Side-chain replacements in a nanobody designed against a YfcL family protein

Our starting design was a nanobody, modelled against a largely helical face of a YfcL family protein from Photobacterium. It sat with CDR2 across the helices and CDR3 beside a cluster of acidic residues. Every structure and binding outcome here was computed, and none has been checked by experiment.

The target sequence was: MTIQEFEEKLLQLIDDGIDTATDDELFAGGYLRGHISLAAADCESKNELQLSVMKAKVEQSIIDAKSELSPYDYTLVNLMYKNVFTKI

The starting nanobody was: QWQLVESGGGLVQAGGSLRLSCTASGFTVSGNMYGWYRQTAGNEREWVAFIFFSGHTWYADSVKGRFTISRDNAKNTVYLQMNSLKPEDTAVYYCAARTNDPDHRRHWGQGTPVTVSS

Structure prediction before any mutation:
């Protein structure tokens, strides 16, 4: 599976949930979606094509966002991350 | 204080177009989620469209292909371009933002009414 294919599957999992999502889930999903795409782009630009590397970049970007998210929103984003990445 | 102000509503014939604007003051719109909701009399607000920090957008099924949300960070403004309007689109349209400001997880504007006549 390529970085692009991995990204597409993750984004589809998030998008499949929007019709039944609460406002909190819409926020967390859309926020996470942005970091997934940034991580995929960074992997391709640096020729780091291992899926484990892309996953680690997403995790690090959420950690780095902690100072810019409320504790409640940080918890929502982490829950969304776990929910999505355990399904792939 | 921080405030969202909607504008651009009005009366329009079916098949017509309107462009709604939502300008933030007291904070930047570089936040995490901005969007539009609408409300008809006697009903709860329903989401219409969202735009995220990455530029990605989501739309409710009822407006896909007809409405476009966009953002201008330099003007601190979010737009909703509404095309091919239907009488069912008649509602008060509210702008909403979700920010990292600990005092304002989500803030609503005052609303701008849109009436679509047949």

Numbering runs sequentially along each chain and follows no antibody scheme. In CDR2, the binder's Phe50, Phe52, Phe53 and Trp58 covered a surface that included the target's Ile18, Leu26, Gly30, Tyr31 and Gly34, while binder His56 met target Arg33. In CDR3, Arg98 and Arg106 paired with target aspartates. Binder Met33 rested on target Phe27, and the framework's Tyr37 hydrogen-bonded to target Asp23. Each mutant was made from the best design so far, which we will call the template.

We began with H56Q in CDR2. Introduced into the template, it produced a loss in predicted binding. His56 had both leaned on target Arg33 and hydrogen-bonded to it, whereas the mutant could not be placed reliably on the target. Glutamine can also form hydrogen bonds, so the flat ring of histidine may have mattered as well as its polarity.

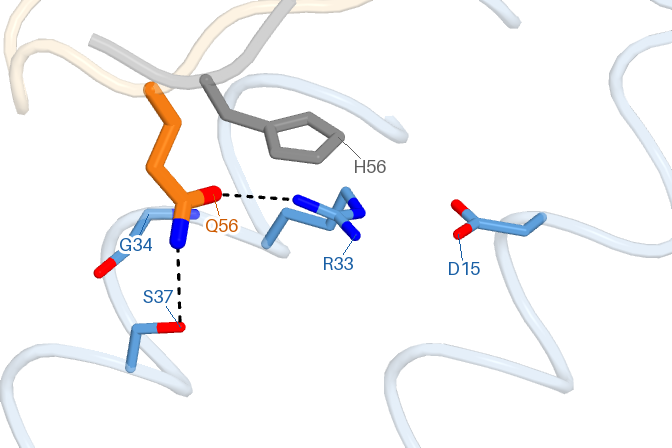
H56Q near target Asp15, Arg33 and Gly34, with the old side chain gray, the new one orange and target residues blue. Here and below, any dashes link polar atoms that lie close in one sampled model; some don't hold up in repeat predictions, and the text doesn't count them.

R98V, in CDR3, yielded a binder expected to grip the target less firmly than the template. Arg98 had formed salt bridges with target Asp24 and Asp73 and lain against Phe27. The mutant had no dependable pose, but a short, uncharged valine could presumably replace neither the reach nor the charge of arginine.

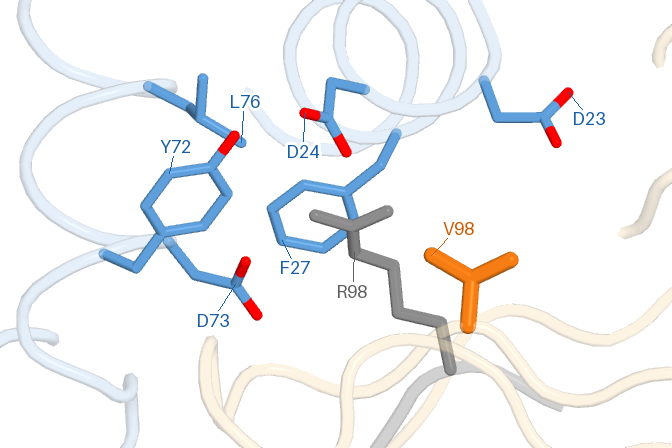
R98V laid onto the earlier design's pose, near target Asp24, Phe27 and Asp73.

The binder bearing H56S was predicted to stick worse than the template. Its position on the target was uncertain. Serine is polar but small, and like glutamine it offers no ring to lay against target Arg33, which may explain why both fell short.

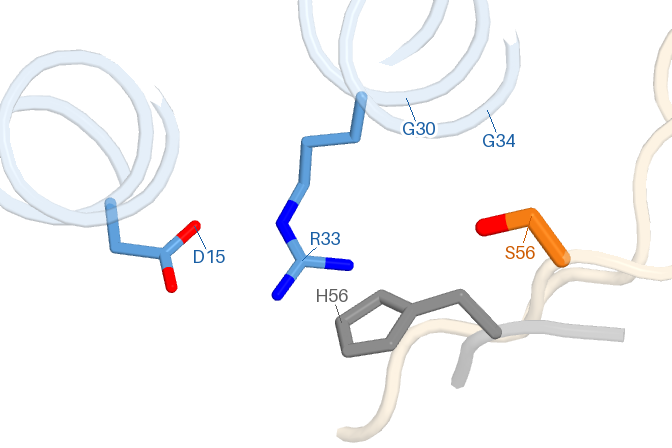
H56S with target Asp15, Gly30, Arg33 and Gly34.

F52Y, in CDR2, amounted to a large downgrade in modelled binding. Phe52 had rested on target Leu26 and Gly30, and with tyrosine no convincing complex emerged. Glycine lets a ring come very close to a helix backbone, so there may have been neither room nor a polar partner for the added hydroxyl.

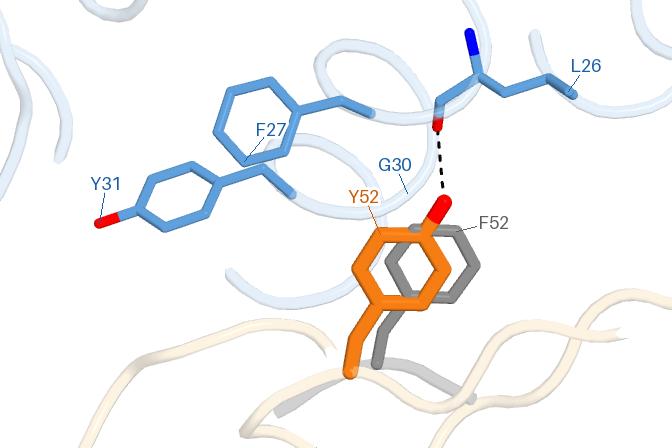
F52Y with target Leu26, Phe27, Gly30 and Tyr31.

Introduced into the template's CDR3, R106Y produced a large gain in predicted binding. Arg106 had made a salt bridge with target Asp23. Tyrosine stayed against that residue but hydrogen-bonded to its backbone instead. Contacts shifted in CDR2 too: binder Phe52 picked up target Phe27 and Tyr31, binder Phe53 lost target Gly34 and His35, and binder His56 reached target Gly34 while losing its hydrogen bond to Arg33. A rigid ring with a backbone hydrogen bond may have seated the nanobody better than a flexible charge pair did. This mutant became the template.

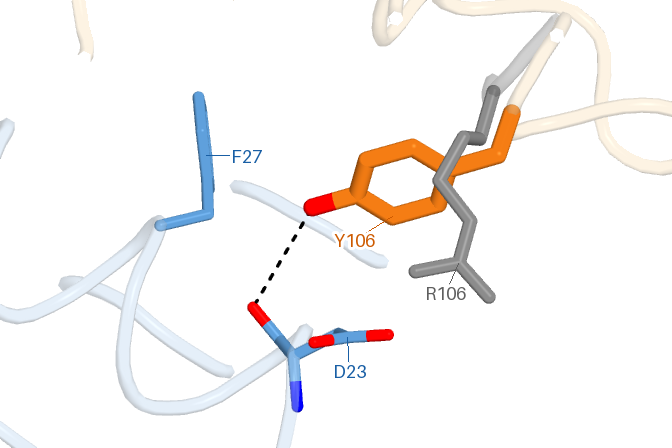
R106Y with target Asp23 and Phe27.

W58Y, in CDR2, gave a binder computed to hold the target less firmly than this new template. Trp58 had spread across target Ile14, Ile18, Leu26, Gly29, Gly30 and Arg33. Tyrosine hydrogen-bonded to target Asp15 but no longer reached Ile14, Leu26 or Gly29. Binder Phe53 and His56 regained their earlier contacts, yet that apparently did not make up for the smaller ring.

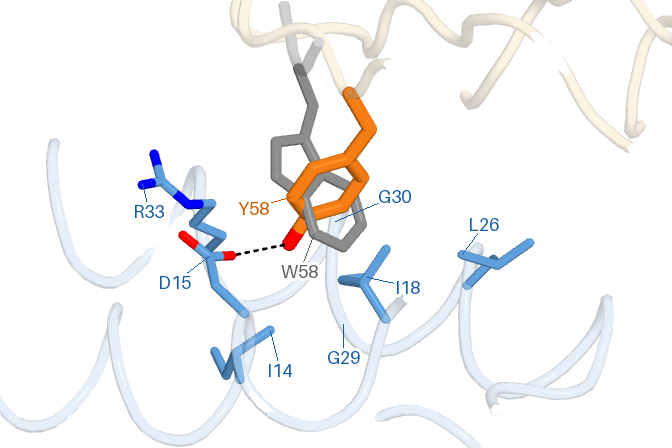
W58Y with target Ile14, Asp15, Ile18, Leu26 and Arg33.

The binder carrying F52D was expected to stick far worse than the template. The Phe52 ring had been lying against target Phe27, Gly30 and Tyr31, and the mutant found no trustworthy placement. Aspartate probably cost that aromatic packing while bringing a charge into a poorly hydrated spot.

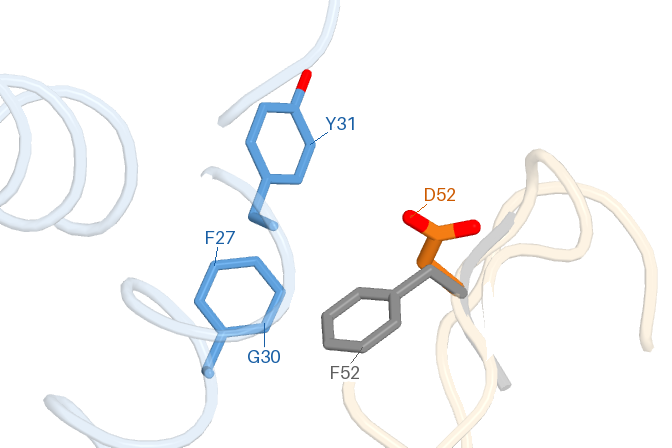
F52D laid onto the earlier design's pose, near target Phe27, Gly30 and Tyr31.

F52T came out as a steep downgrade in predicted binding. Again the complex was too uncertain to read. Threonine is uncharged, so charge alone could not explain the losses at this position. More likely, its short, branched side chain could not cover target Gly30 and the neighbouring aromatics.

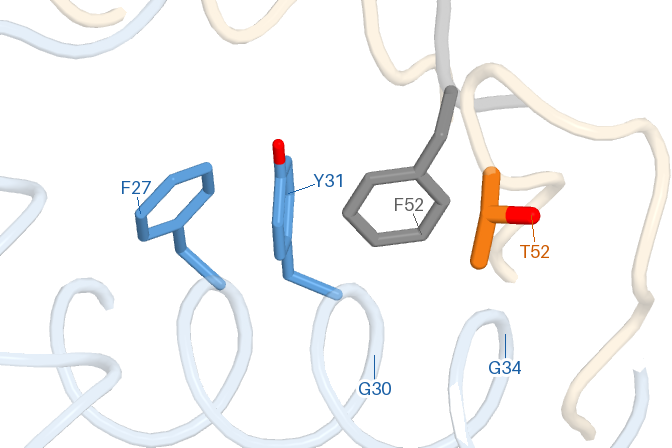
F52T with target Phe27, Gly30, Tyr31 and Gly34.

Placed in the template, W58K produced a large loss in computed binding. No reliable pose remained to inspect. Lysine lacks the broad face that tryptophan had laid over target Ile14, Ile18 and Leu26, and its positive charge may have been unwelcome on that nonpolar patch beside target Arg33.

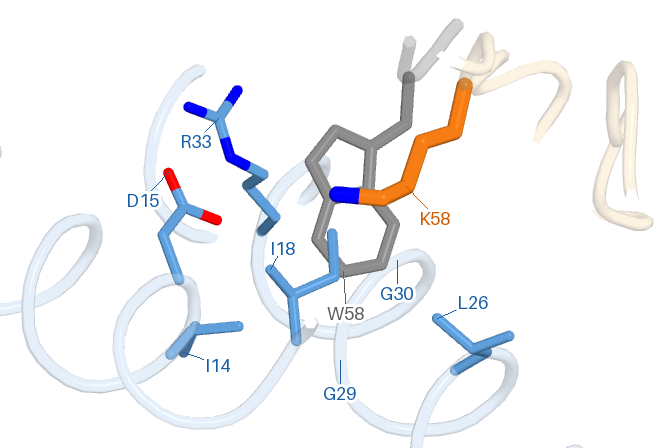
W58K with target Ile14, Asp15, Ile18, Leu26 and Arg33.

W58M yielded a binder with a weaker predicted grip than the template. Methionine kept target Ile18 and Arg33 but gave up Ile14, Leu26, Gly29 and Gly30, and binder Asp61 came close to the similarly charged target Asp19. Being hydrophobic was seemingly not enough without the width of tryptophan.

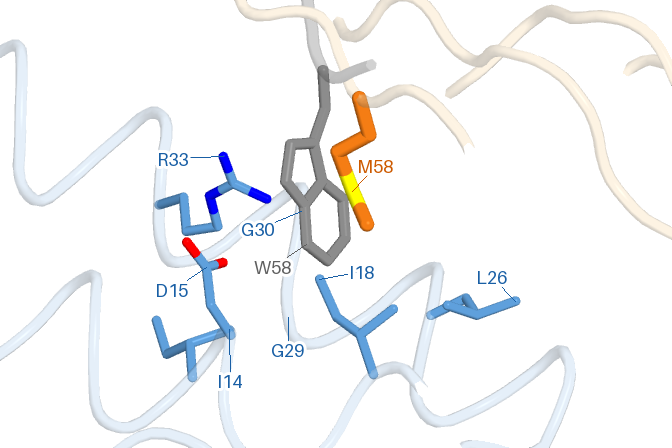
W58M with target Ile14, Ile18, Leu26, Gly30 and Arg33.

The binder bearing S54D, in CDR2, was predicted to stick better than the template. Ser54 had made no consistent contact, whereas aspartate settled against target Gly34. Binder Phe53 recovered target Gly34 and His35, and binder Asn32 met target Tyr31, although Phe52 let go of that tyrosine and His56 of the glycine. No salt bridge appeared, so the benefit may have come from how the loop sat. The replacement was carried forward alongside R106Y.

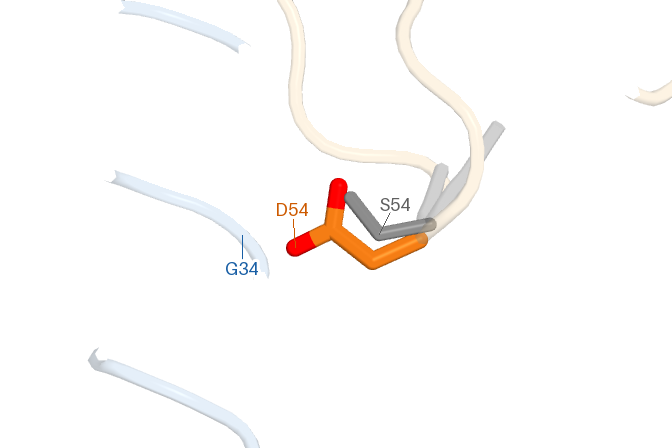
S54D beside target Gly34, with the old binder laid onto the new pose.

W58Y, tried on this updated template, was a large downgrade in modelled binding. Here Trp58 had covered its nonpolar patch and also hydrogen-bonded to target Asp15, and the tyrosine mutant could not be positioned with confidence. The same replacement had cost less before, which suggests that the size of a penalty depends on the surrounding loop.

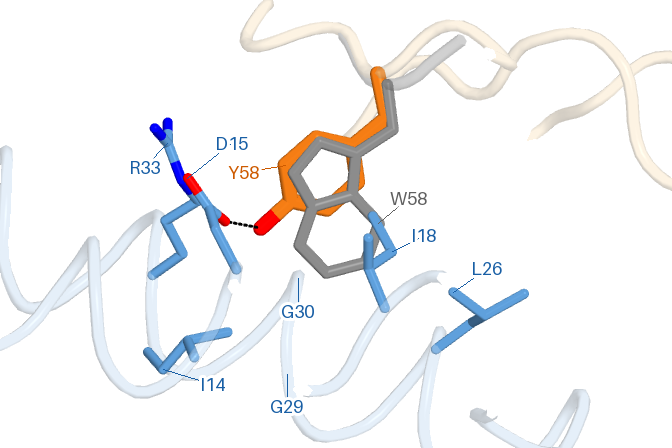
W58Y with target Ile14, Asp15, Ile18, Leu26 and Gly30.

Introduced into the template's CDR2, F53Q produced a large drop in predicted binding. Phe53 had lain along target Tyr31, Gly34, His35 and Leu38, and glutamine held none of them steadily. Binder Asn32 and Asp54 lost their contacts as well. The ring probably filled the hollow above the glycine and helped keep its neighbours in place.

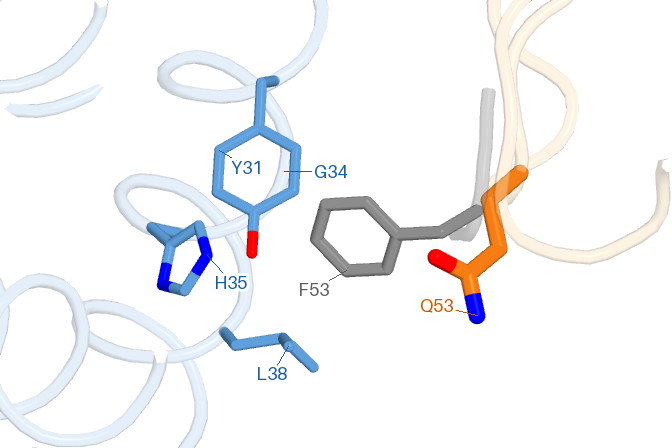
F53Q with target Tyr31, Gly34, His35 and Leu38.

R105E, in CDR3, yielded a binder expected to grip about as firmly as the template. Glutamate gave up arginine's salt bridge to target Asp24 but still leaned on target Tyr72, while binder Asn32 lost target Tyr31. Since even a charge reversal was tolerated, that salt bridge probably contributed little. The template kept Arg105.

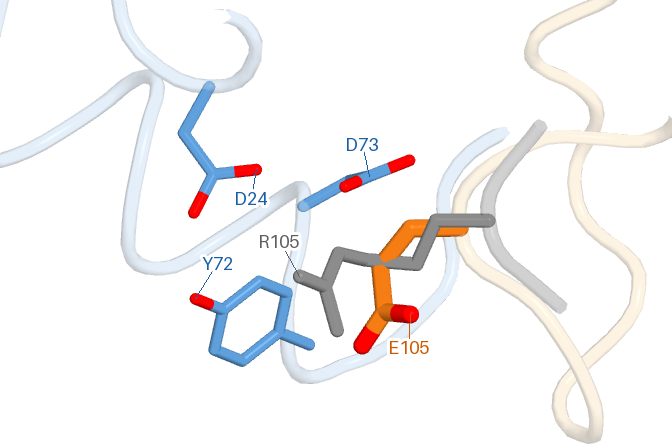
R105E with target Asp24, Tyr72 and Asp73.

The binder with Y34M, in CDR1, was computed to stick better than the template. Neither side chain made steady contact with the target. Elsewhere, binder Arg105 gained a hydrogen bond to target Tyr72, and binder Asn32 left target Tyr31. These contacts do not really explain the gain, though an effect on the nanobody's internal packing is possible. Met34 joined Asp54 and Tyr106 in the template.

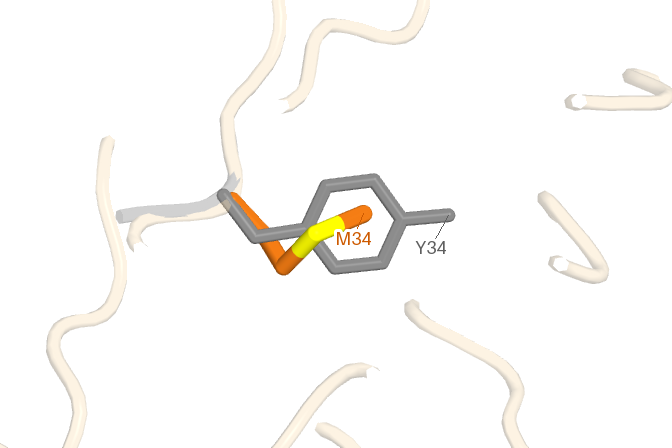
Y34M, with no target residue close enough to be drawn.

H56W proved a severe downgrade in predicted binding. Tryptophan still touched target Arg33 but lacked histidine's hydrogen bond, and binder Phe53 came away from target Gly34, His35 and Leu38. A new hydrogen bond from binder Tyr106 to target Asp24 did not compensate. The bulkier ring may have lifted part of CDR2 off the helix.

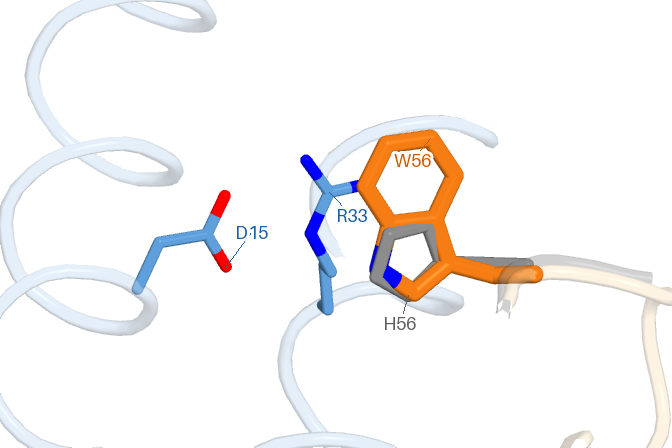
H56W with target Asp15 and Arg33.

Introduced into the current template, F52Y produced a large loss in expected binding. By now Phe52 contacted only target Gly30, yet adding a hydroxyl again left the pose unresolved. A residue with few partners can still sit in a tight space, and that seems the likeliest reading here.

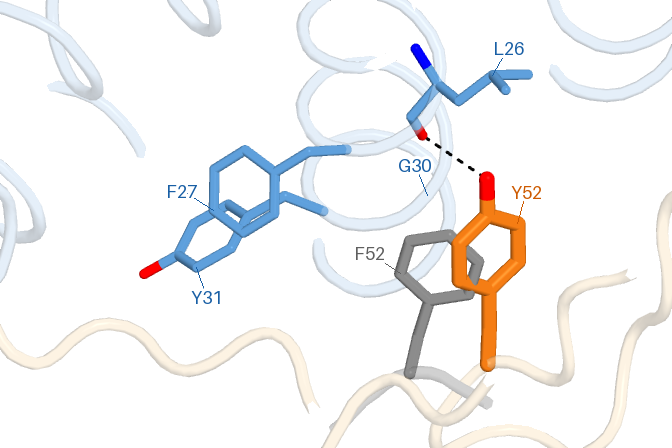
F52Y with target Leu26, Phe27, Gly30 and Tyr31.

R105Q gave a binder predicted to hold on about as firmly as the template. Glutamine lost the salt bridge to target Asp24 and the hydrogen bond to target Tyr72, but remained against that tyrosine. Arginine, glutamate and glutamine all have a carbon stem, which may have been all this position needed. The template was unchanged.

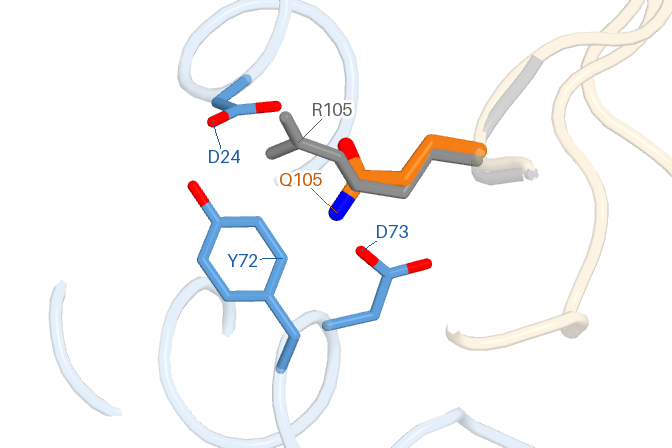
R105Q with target Asp24, Tyr72 and Asp73.

The best design overall therefore carried Y34M, S54D and R106Y. Its interface was modelled with confidence, and its predicted binding was far better than that of the starting nanobody.

Its sequence was: QWQLVESGGGLVQAGGSLRLSCTASGFTVSGNMMGWYRQTAGNEREWVAFIFFDGHTWYADSVKGRFTISRDNAKNTVYLQMNSLKPEDTAVYYCAARTNDPDHRYHWGQGTPVTVSS

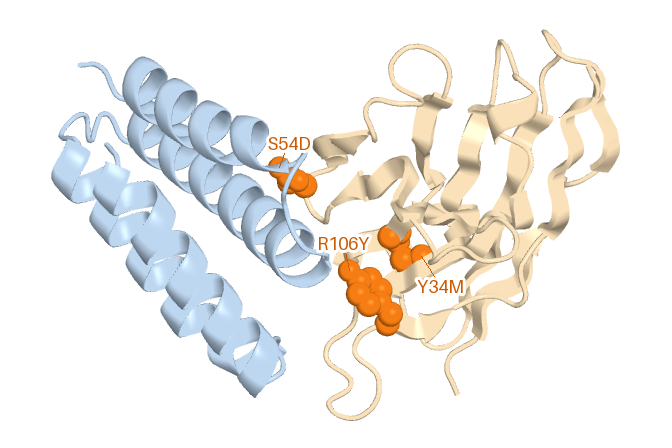
The whole final complex, with the target pale blue, the binder pale orange and side chains that differ from the start as orange spheres.

So what did this target want from a binder? The predictions favored aromatic CDR2 side chains over its glycine-rich helical surface: phenylalanine at 52 on target Gly30, phenylalanine at 53 around target Gly34, and tryptophan at 58 across target Ile14, Ile18 and Leu26. Beside target Arg33, they preferred histidine at 56, a compact ring able to hydrogen-bond. On the acidic side, they favored arginine at 98 for target Asp24 and Asp73, but tyrosine over arginine at 106 against target Asp23. Binder Asp54 and Met34 also helped, the latter apparently indirectly, while position 105 accepted positive, negative and neutral side chains alike.

The predictions argued against polar or charged replacements at binder positions 52 and 53, even a single added hydroxyl at 52. They also disfavored narrower side chains at 58, a ringless or oversized one at 56, and a short nonpolar one at 98.